The target is the copper chaperone PCu(A)C from Pseudomonadota, possibly a single domain of it.

Target sequence: MIRTLVFLSALIASHFSTGSIVSAHDVKHGDITISHPWARASLSAKVKNGVSYMTLRNSGTESDRLIGVSTFVADRAELHAHEMKNNVMKMKHIEAIEIPAGGEVELKPGGLHVMLFGLRTPLQKSRTFPMTLEFESAGEVDLEVVIEAGASRGEGANHKMHKKE

Starting minibinder sequence: DEMYLIFLLQYFGNPDILDAIERNLDSVTFDPDTRVYTIRFEYDGKRYTVYLQVLIEDRDNWEYRITVIIEDLQ

Modelled complex:
């Protein structure tokens, strides 16, 4: 009984579960590592704008700056910052995101993010799209952005409806 | 115009809340004088009304002032 279950699990796991394919979209370019580039699925077919997130790590000894972003799925992509203060959110375009030497910066809901303006089509769950990042020192990096299939990492900016804070 | 949807994605991290909002997008109203969007939805057995005002503070730098008021009607 136990041996039969182990054989079946081992065959499935060893043939299809290489652990190197889907959720780990780390992209390394020079000293910069981009981890988990993702985007929210569009809320409706009418939506012309989107938002994307990622984690940027700099293993180098000098700071770098993310200074540009582009993608064919949108007319324009911009870096934006988000602040919440006294029930007022401020969202604004910023020219760059600094990644300190040896540091890490997270783009996440409620914080730093990539804005996508003029989407050609709504972003559909479980699909991907290409994005190019431009770093001041590391240069251009091409990556694939995963459109969230509903398991959003809401940990970053999860505003609960009845949250006691 | 559709920037309010982006602010909803930024404000609500929970995908179940966003799914509830998505199901009710056809009933969202907008007052052009106050620039307030009113979004009504049900989540976790309760009814909510979200009043969302989106104002441009600095057009050249894309700065927005966003005021959110959430009412629990249950």
């Amino acid at each position: 009984m136990i041996r039969t279950l182990v054989f079946l699990s081992a065959l499935i796991a060893s043939h299809f579960s290489t652990g190197s394919i889907v959720s780990a979209h780390d992209v390394k370019h020079g000293d910069i590592t981009i981890s988990h580039p993702w985007a929210r699925a569009s809320l409706s077919a009418k939506v012309k704008n989107g938002v994307s997130y990622m984690t940027l790590r700099n293993s180098g000894t000098e700071s770098d700056r993310l200074i540009g972003v582009s993608t064919f799925v949108a007319d324009r992509a911009e870096l934006h910052a988000h602040e919440m203060k006294n029930n007022v959110m401020k969202m604004k375009h910023i020219e760059a995101i600094e990644i300190p030497a040896g540091g890490e910066v997270e783009l996440k809901p409620g914080g730093l993010h990539v804005m996508l303006f003029g989407l050609r089509t709504p972003l559909q769950k479980s699909r991907t799209f290409p994005m190019t990042l431009e770093f001041e020192s590391a240069g251009e990096v091409d990556l694939e952005v995963v459109i969230e299939a509903g398991a959003s990492r809401g940990e970053g900016a999860n505003h609960k409806m009845h949250k006691k804070e | 115009d559709e920037m309010y949807l982006i602010f909803l994605l930024q404000y609500f991290g929970n995908p179940d809340i966003l799914d509830a909002i998505e199901r009710n997008l056809d009933s969202v109203t907008f007052d052009p004088d106050t620039r307030v969007y009113t979004i009504r939805f049900e989540y976790d057995g309760k009814r909510y009304t979200v009043y969302l005002q989106v104002l441009i503070e600095d057009r050249d730098n894309w700065e927005y002032r966003i005021t959110v008021i959430i009412e629990d009607l249950q």

Every structure and binding effect described here comes from prediction, and is at best a plausible estimate rather than a measurement.

The first mutant changes binder Glu2 to Asp and Tyr11 to Pro. Glu2 touches the target's Val47 and hydrogen-bonds to its Lys48 backbone, while Tyr11, in the first helix, lies against target Met89 and His159. The mutant underperforms in silico, and the starting design remains the reference. No reliable complex emerges. Proline is the likelier cause, since it removes an aromatic ring and cannot donate a helical hydrogen bond.

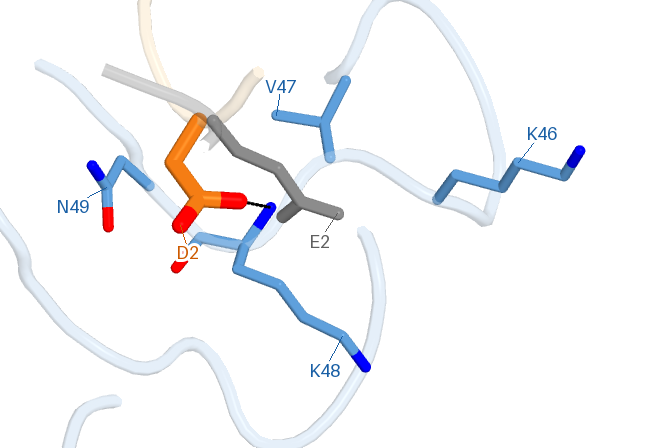
Binder Glu2 to Asp beside target Lys46, Val47, Lys48 and Asn49, with the old side chain gray, the new one orange and target residues blue. In every panel, a dashed line is a polar contact in that particular model; the text counts only contacts that most of the models share.

Next come Leu9 to Met and Gln10 to Glu in the same helix. Leu9 rests on target Arg40, Leu43 and Val51, and Gln10 hydrogen-bonds to target Tyr53, His82 and His113. Predicted binding is essentially unchanged, so neither edit is kept. Met9 gives up Val51 and Glu10 gives up His113, perhaps because a carboxylate, unlike an amide, normally only accepts hydrogen bonds. The remaining contacts apparently suffice.

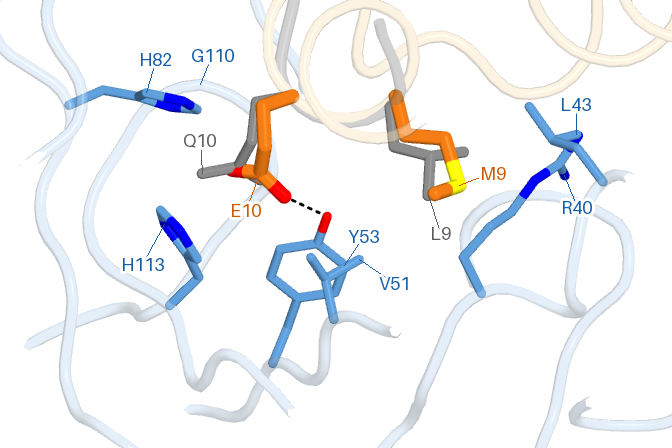
Leu9 to Met and Gln10 to Glu near target Arg40, Leu43, Tyr53, His82 and His113.

The third mutant combines Ile17 to Tyr, Trp62 to Asp and Val68 to Leu. Ile17 touches target Met161, Trp62 in the fourth strand covers target His80, His93 and Phe117, and Val68 has no consistent partner. The combination is predicted to weaken binding and is discarded. Its placement is uncertain, but Asp62 is a suspect because it strips cover from those rings and brings negative charge toward target Glu78.

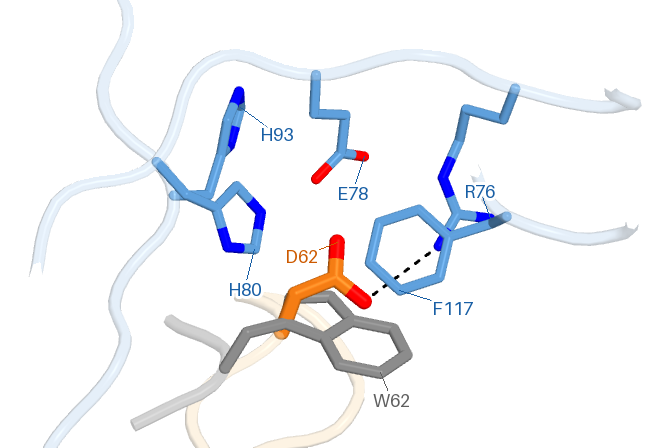
Trp62 to Asp near target Glu78, His80, His93 and Phe117.

Phe12 to Val and Phe41 to Trp alter two binder rings that both contact target Met161. This pair underperforms the reference in silico and is dropped. With no dependable structure, the explanation is tentative: methionine sits well among aromatic rings, and shrinking one while enlarging the other may distort its pocket or the binder's core.

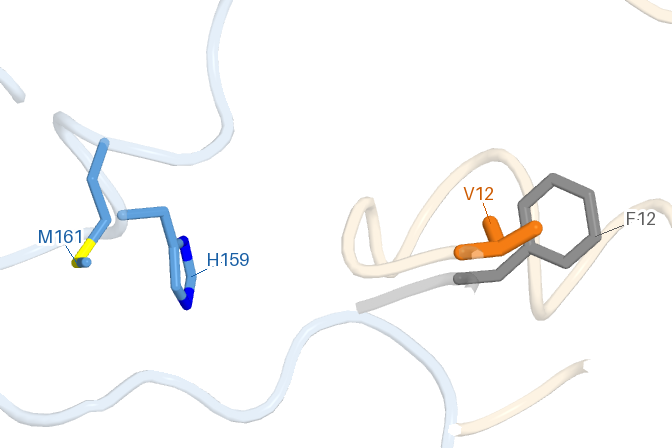
Phe12 to Val beside target His159 and Met161.

Leu9 to Met returns, now with Glu22 to Gln in the second helix. Both original residues touch target Leu43, and Leu9 also meets Arg40 and Val51. The pair is predicted to strengthen binding and becomes the reference. Met9 adds a backbone hydrogen bond to target Arg40, and Gln22 bonds to the Leu43 backbone. An amide can donate to a backbone carbonyl where glutamate cannot, which may explain the gain, although neither edit is tested alone.

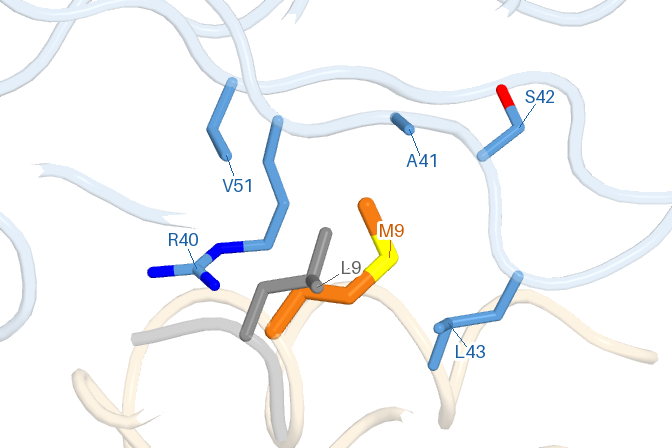
Leu9 to Met against target Arg40, Leu43 and Val51.

Gly13 to Asp adds a side chain in the loop after the first helix, where glycine only grazes target Arg40, Pro109 and Ala157. The edit is predicted to weaken binding and is not retained. Asp13 touches Pro109 and forms a backbone hydrogen bond with target Ala151, but no salt bridge. Meanwhile binder Gln10 loses target Pro109 and Gly111, and Glu2 loses target Ser44. In this background, the new contacts seem not to repay the disturbance.

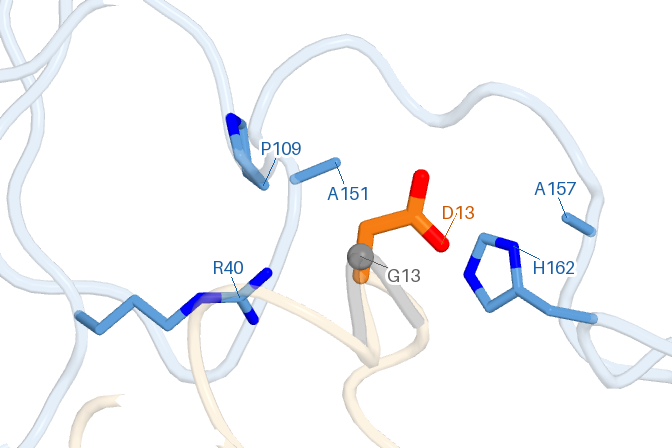
Gly13 to Asp near target Arg40, Pro109 and Ala151.

Another mutant carries Glu2 to Gln, Asn14 to Leu and Ile17 to Trp. In the reference, Glu2 contacts target Ser44 and Lys46, Asn14 brushes target Asn158, and Ile17 meets target Met161. In silico the mutant underperforms by a wide margin and is rejected. It cannot be placed convincingly. Both aromatic replacements of Ile17 now accompany losses, suggesting limited room there, though other edits are present each time.

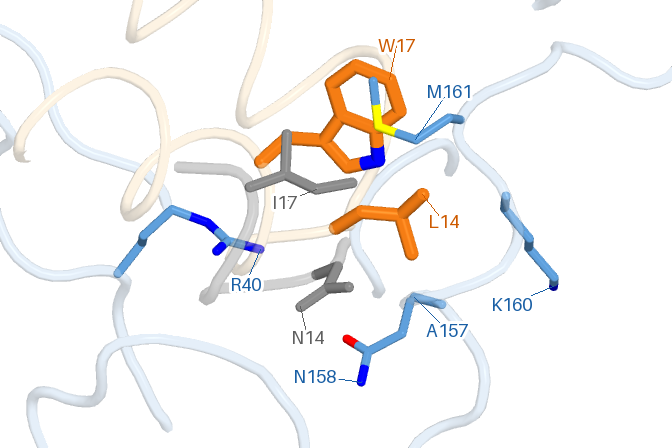
Asn14 to Leu and Ile17 to Trp, overlaid on the reference pose near target Asn158 and Met161.

Thr67 to Arg changes a fourth-strand residue that scarcely reaches target Asn87 and Val88. This single edit outperforms the reference in silico and is carried forward. Arg67 is just as peripheral, so its own contacts do not explain the gain. Elsewhere, binder Phe7 picks up target Met89 and Leu55 picks up target Val88, while some contacts along the target's Leu43 loop disappear. The benefit may come from a subtle reseating.

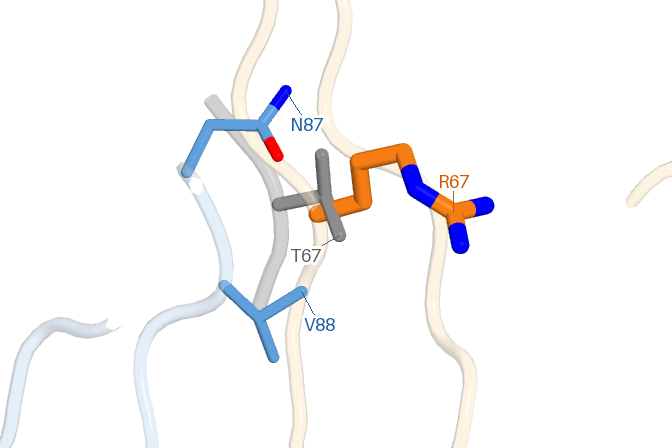
Thr67 to Arg beside target Asn87 and Val88.

Pro15 to Leu is paired with Arg65 to Leu. Pro15 touches target Gly150, and Arg65 lies against the similarly charged target Lys90. The mutant performs on a par with the reference in silico and is set aside. Leu15 adds target Arg40, and Leu65 adds target Val88 while removing the charge clash. However, the binder shifts and its first helix loses contacts with target Leu43 and Gly50, possibly cancelling any benefit.

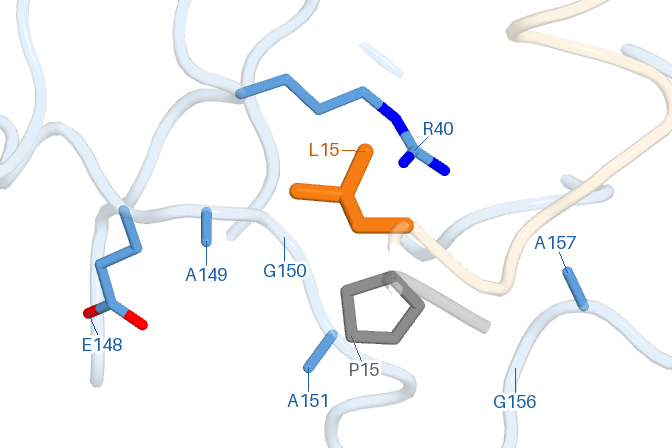
Pro15 to Leu near target Arg40 and Gly150.

The following mutant joins Glu2 to Asp, Gly13 to Asp and Trp62 to Phe. Glu2 now touches target Val47, Gly13 skims target Arg40 and Pro109, and Trp62 covers target His80 and Phe117. Together the edits are predicted to strengthen binding, and all three enter the reference. Asp2 makes only glancing contact, but Asp13 now forms a salt bridge with Arg40. Phe62 keeps both ring contacts and adds target Met91 and Lys92, and binder Ile6 also reaches Met91. Closer packing and the charge pair may both contribute, but the earlier loss with Asp13 alone suggests that its value depends on context.

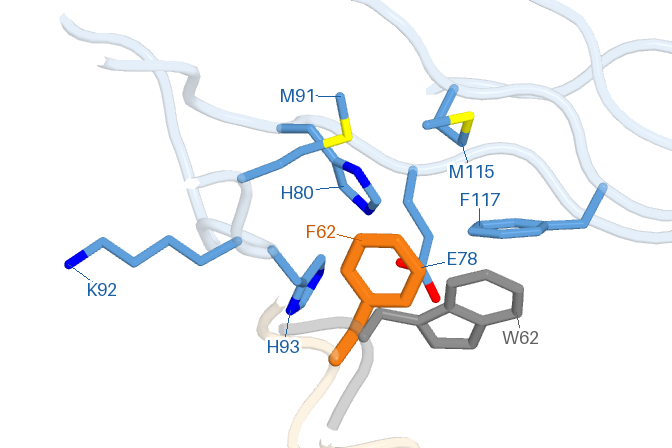
Trp62 to Phe among target His80, Met91, Lys92 and Phe117.

Tyr11 to Asn, Asp13 to Tyr and Leu52 to Met are tried together. Tyr11 lies on target Met84 and Met89, Asp13 pairs with target Arg40, and Leu52 just reaches Met89. The set underperforms in silico, leaving the reference in place. Asn11 hardly meets the methionines and Met52 has no steady partner. Tyr13 touches target Pro109, Ala151 and Asn158 but forfeits the salt bridge. Losing both ring packing and charge pairing plausibly accounts for the decline.

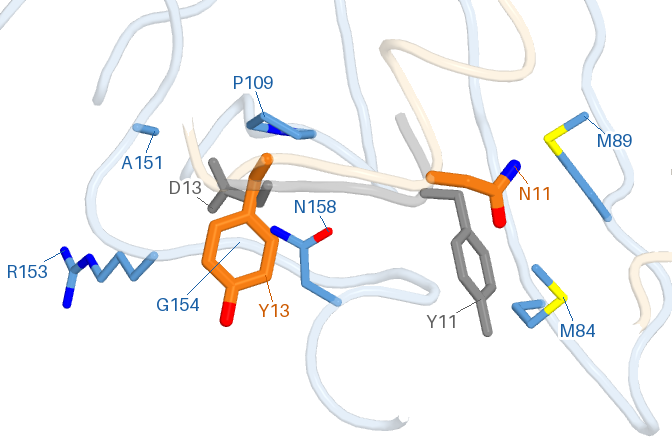
Tyr11 to Asn and Asp13 to Tyr near target Met84, Met89, Pro109 and Asn158.

Ile6 to Val comes with Ile70 to Met. Ile6 nestles among target Asn49, Gly50, Met91 and Met115, whereas Ile70 only skirts target Lys164. No appreciable change in binding is predicted, and the edits are not adopted. Val6 retains Asn49 and Met115 but loses the other two, while Met70 reaches target Met161. A smaller branched side chain seems tolerable at position 6, though gains elsewhere could mask a cost.

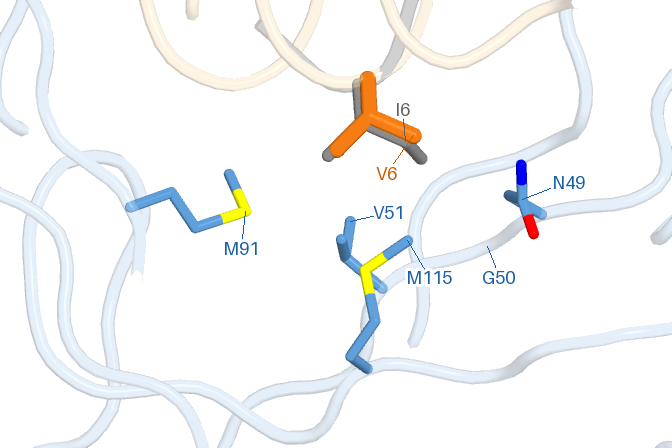
Ile6 to Val near target Asn49, Gly50, Met91 and Met115.

Arg65 to Asp and Glu71 to Lys reverse two charges on the fourth strand. Arg65 sits by target Lys90, and Glu71 is marginally in touch with target Lys164. In silico the mutant ties with the reference, which stays. Asp65 forms a salt bridge with Lys90, but binder Glu63 loses its own bridge to that lysine, and Lys71 has no stable contact. Exchanging one charge pair for another probably adds little.

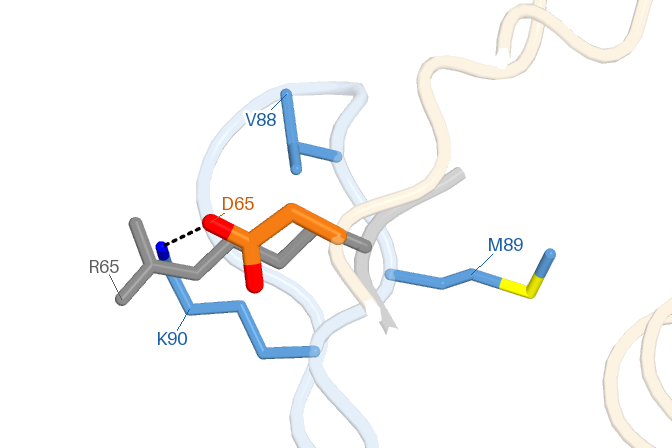
Arg65 to Asp beside target Val88, Met89 and Lys90.

Asp13 to Asn neutralizes the partner of target Arg40, and Ile70 to Val shortens a residue at the fringe near target Lys164. Predicted binding holds about level, and neither edit is carried on. Asn13 hydrogen-bonds to Arg40 and still touches target Pro109, while Val70 remains peripheral. A small polar group may therefore serve here without a full charge.

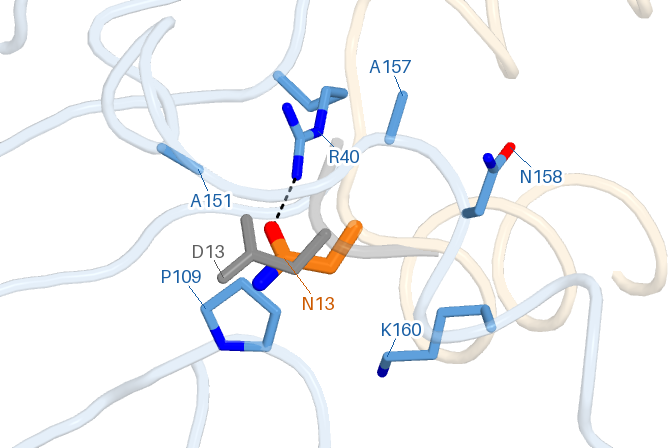
Asp13 to Asn beside target Arg40 and Pro109.

Leu55 to Phe and Ile69 to Lys affect the third and fourth strands. Leu55 contacts target Val88, and Ile69 has no regular target partner. These edits are predicted to weaken binding sharply and are abandoned. Neither new side chain engages the target steadily, and binder Ile6 and Phe62 both lose target Met91. Such distant losses suggest that the sheet is disturbed or sits differently.

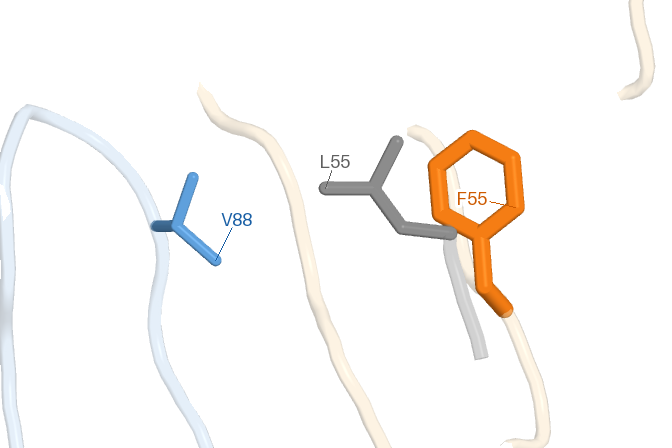
Leu55 to Phe near target Val88.

Ile6 to Leu is combined with Asp13 to Phe. Ile6 occupies the patch around target Gly50, Met91 and Met115, and Asp13 holds target Arg40. The mutant underperforms severely in silico and goes no further. No trustworthy pose is available. Phenylalanine, like tyrosine before it, may be too bulky for position 13 and cannot form the salt bridge, but leucine's different branching could also fit poorly.

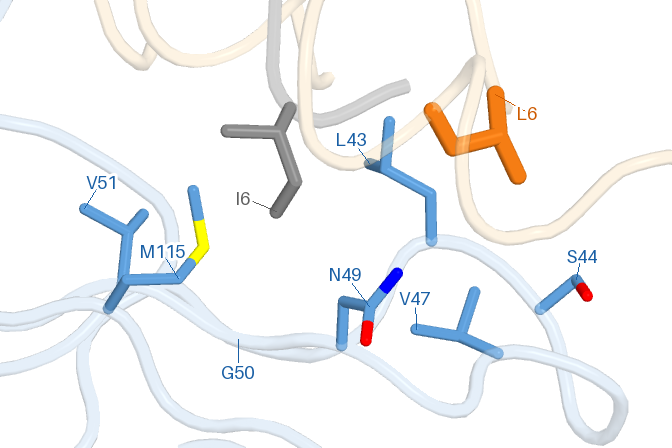
Ile6 to Leu, overlaid on the reference pose near target Asn49, Gly50 and Met115.

Phe62 to Arg and Arg65 to Gln move a positive charge along the fourth strand. Phe62 touches target His80, Met91, Lys92 and Phe117, while Arg65 still neighbors target Lys90. This mutant outperforms the reference in silico and replaces it. Arg62 trades the ring's packing for a salt bridge with target Glu78 and an extra hydrogen bond to target His93. Gln65 touches Lys90 without repulsion. Since earlier mutants that remove this repulsion show no gain, Arg62 is the likelier contributor, although it is not isolated.

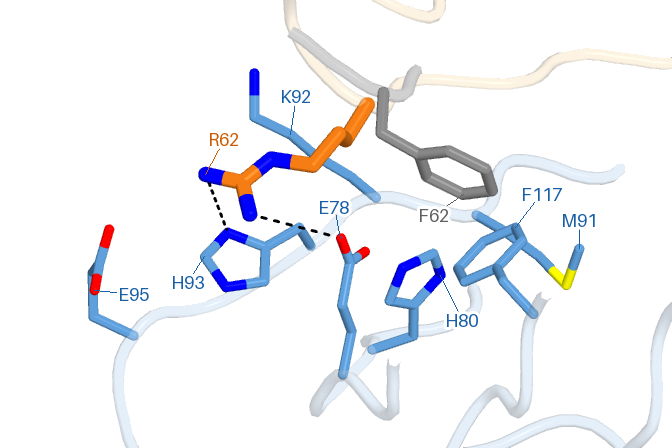
Phe62 to Arg near target Glu78, His80 and His93.

Asp1 to Glu, Ile6 to Asp and Tyr64 to Lys make up the next mutant. Asp1 has no lasting contact, Ile6 meets target Asn49, Gly50, Met91 and Met115, and Tyr64 rests on target His80. A large weakening of binding is predicted, so the reference stands. Glu1 merely brushes target Lys48, Asp6 keeps only Asn49, and Lys64 loses His80 while preserving its backbone bond to Met91. Replacing two packed side chains with charged ones probably costs more than Asp6's new hydrogen bond to Asn49 returns.

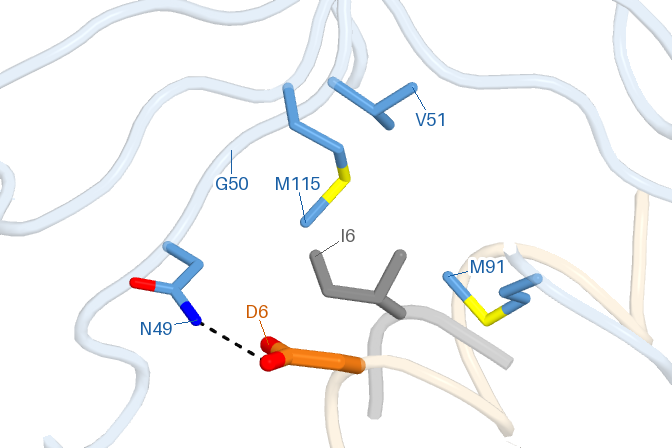
Ile6 to Asp near target Asn49, Met91 and Met115.

Tyr11 to His is tested with Ile70 to Met. Tyr11 touches target Met84, Met89 and Lys160, and Ile70 grazes target Met161. The mutant matches the reference in silico and is not kept. His11 retains only Met89, and Met70 finds no steady partner. Given the losses that accompany proline and asparagine, an aromatic ring against Met89 may be what matters at position 11.

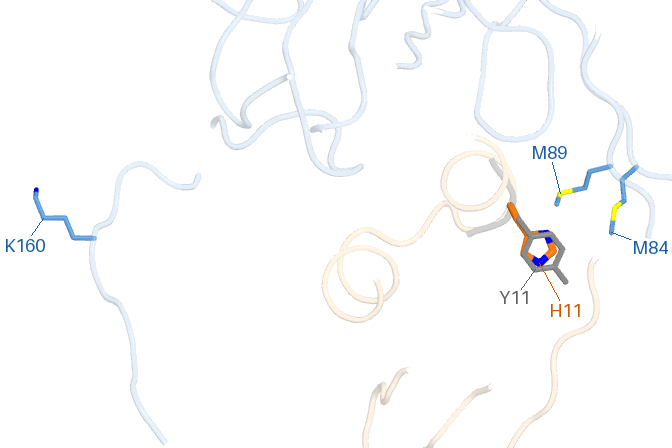
Tyr11 to His beside target Met84, Met89 and Lys160.

The best design overall is thus the mutant that introduces Arg62 and Gln65. It also carries Asp2, Met9, Asp13, Gln22 and Arg67, has a confidently predicted interface, and far outperforms the starting design in silico.

Final sequence: DDMYLIFLMQYFDNPDILDAIQRNLDSVTFDPDTRVYTIRFEYDGKRYTVYLQVLIEDRDNREYQIRVIIEDLQ

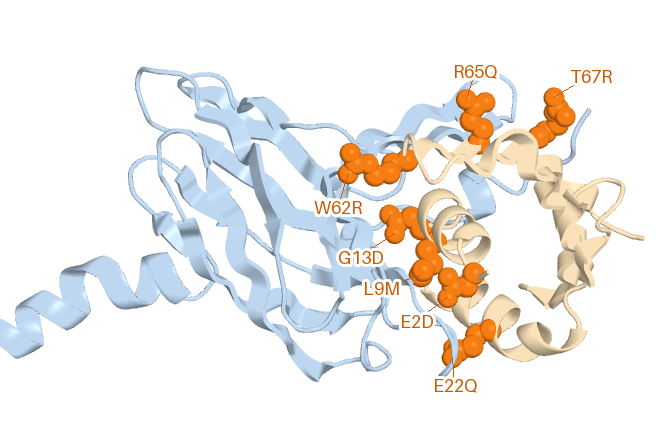
The final complex, with the target pale blue, the binder pale orange and side chains that differ from the start as orange spheres.

For this target, the predictions favor a helix and a strand that together cover a methionine-rich surface. The helix needs a branched hydrophobic residue at position 6, Ile or Val, against target Met115, a nonpolar chain at 9 against target Leu43, and rings at 7 and 11 against target Met89. Gln10 supplies hydrogen bonds to target Tyr53, His82 and His113. The strand pairs its backbone with the target's Asn87, Met89, Met91 and His93, with binder Tyr64 on target His80 and Leu55 nearby on target Val88. Binder Phe12, Ile17, Phe41 and Tyr48 surround target Met161 and appear best left alone.

Around this core, the predictions favor an amide at 22 for the target's Leu43 backbone, Asp or Asn at 13 where it can reach target Arg40, and Arg at 62 facing target Glu78. Arg67 helps for unclear reasons, while positions 65 and 70 are permissive. The edits to avoid, all inferred from combined mutants, are charges at 6 or 64, an acid at 62, proline or asparagine at 11, aromatic bulk at 13 or 17, and Phe55 together with Lys69.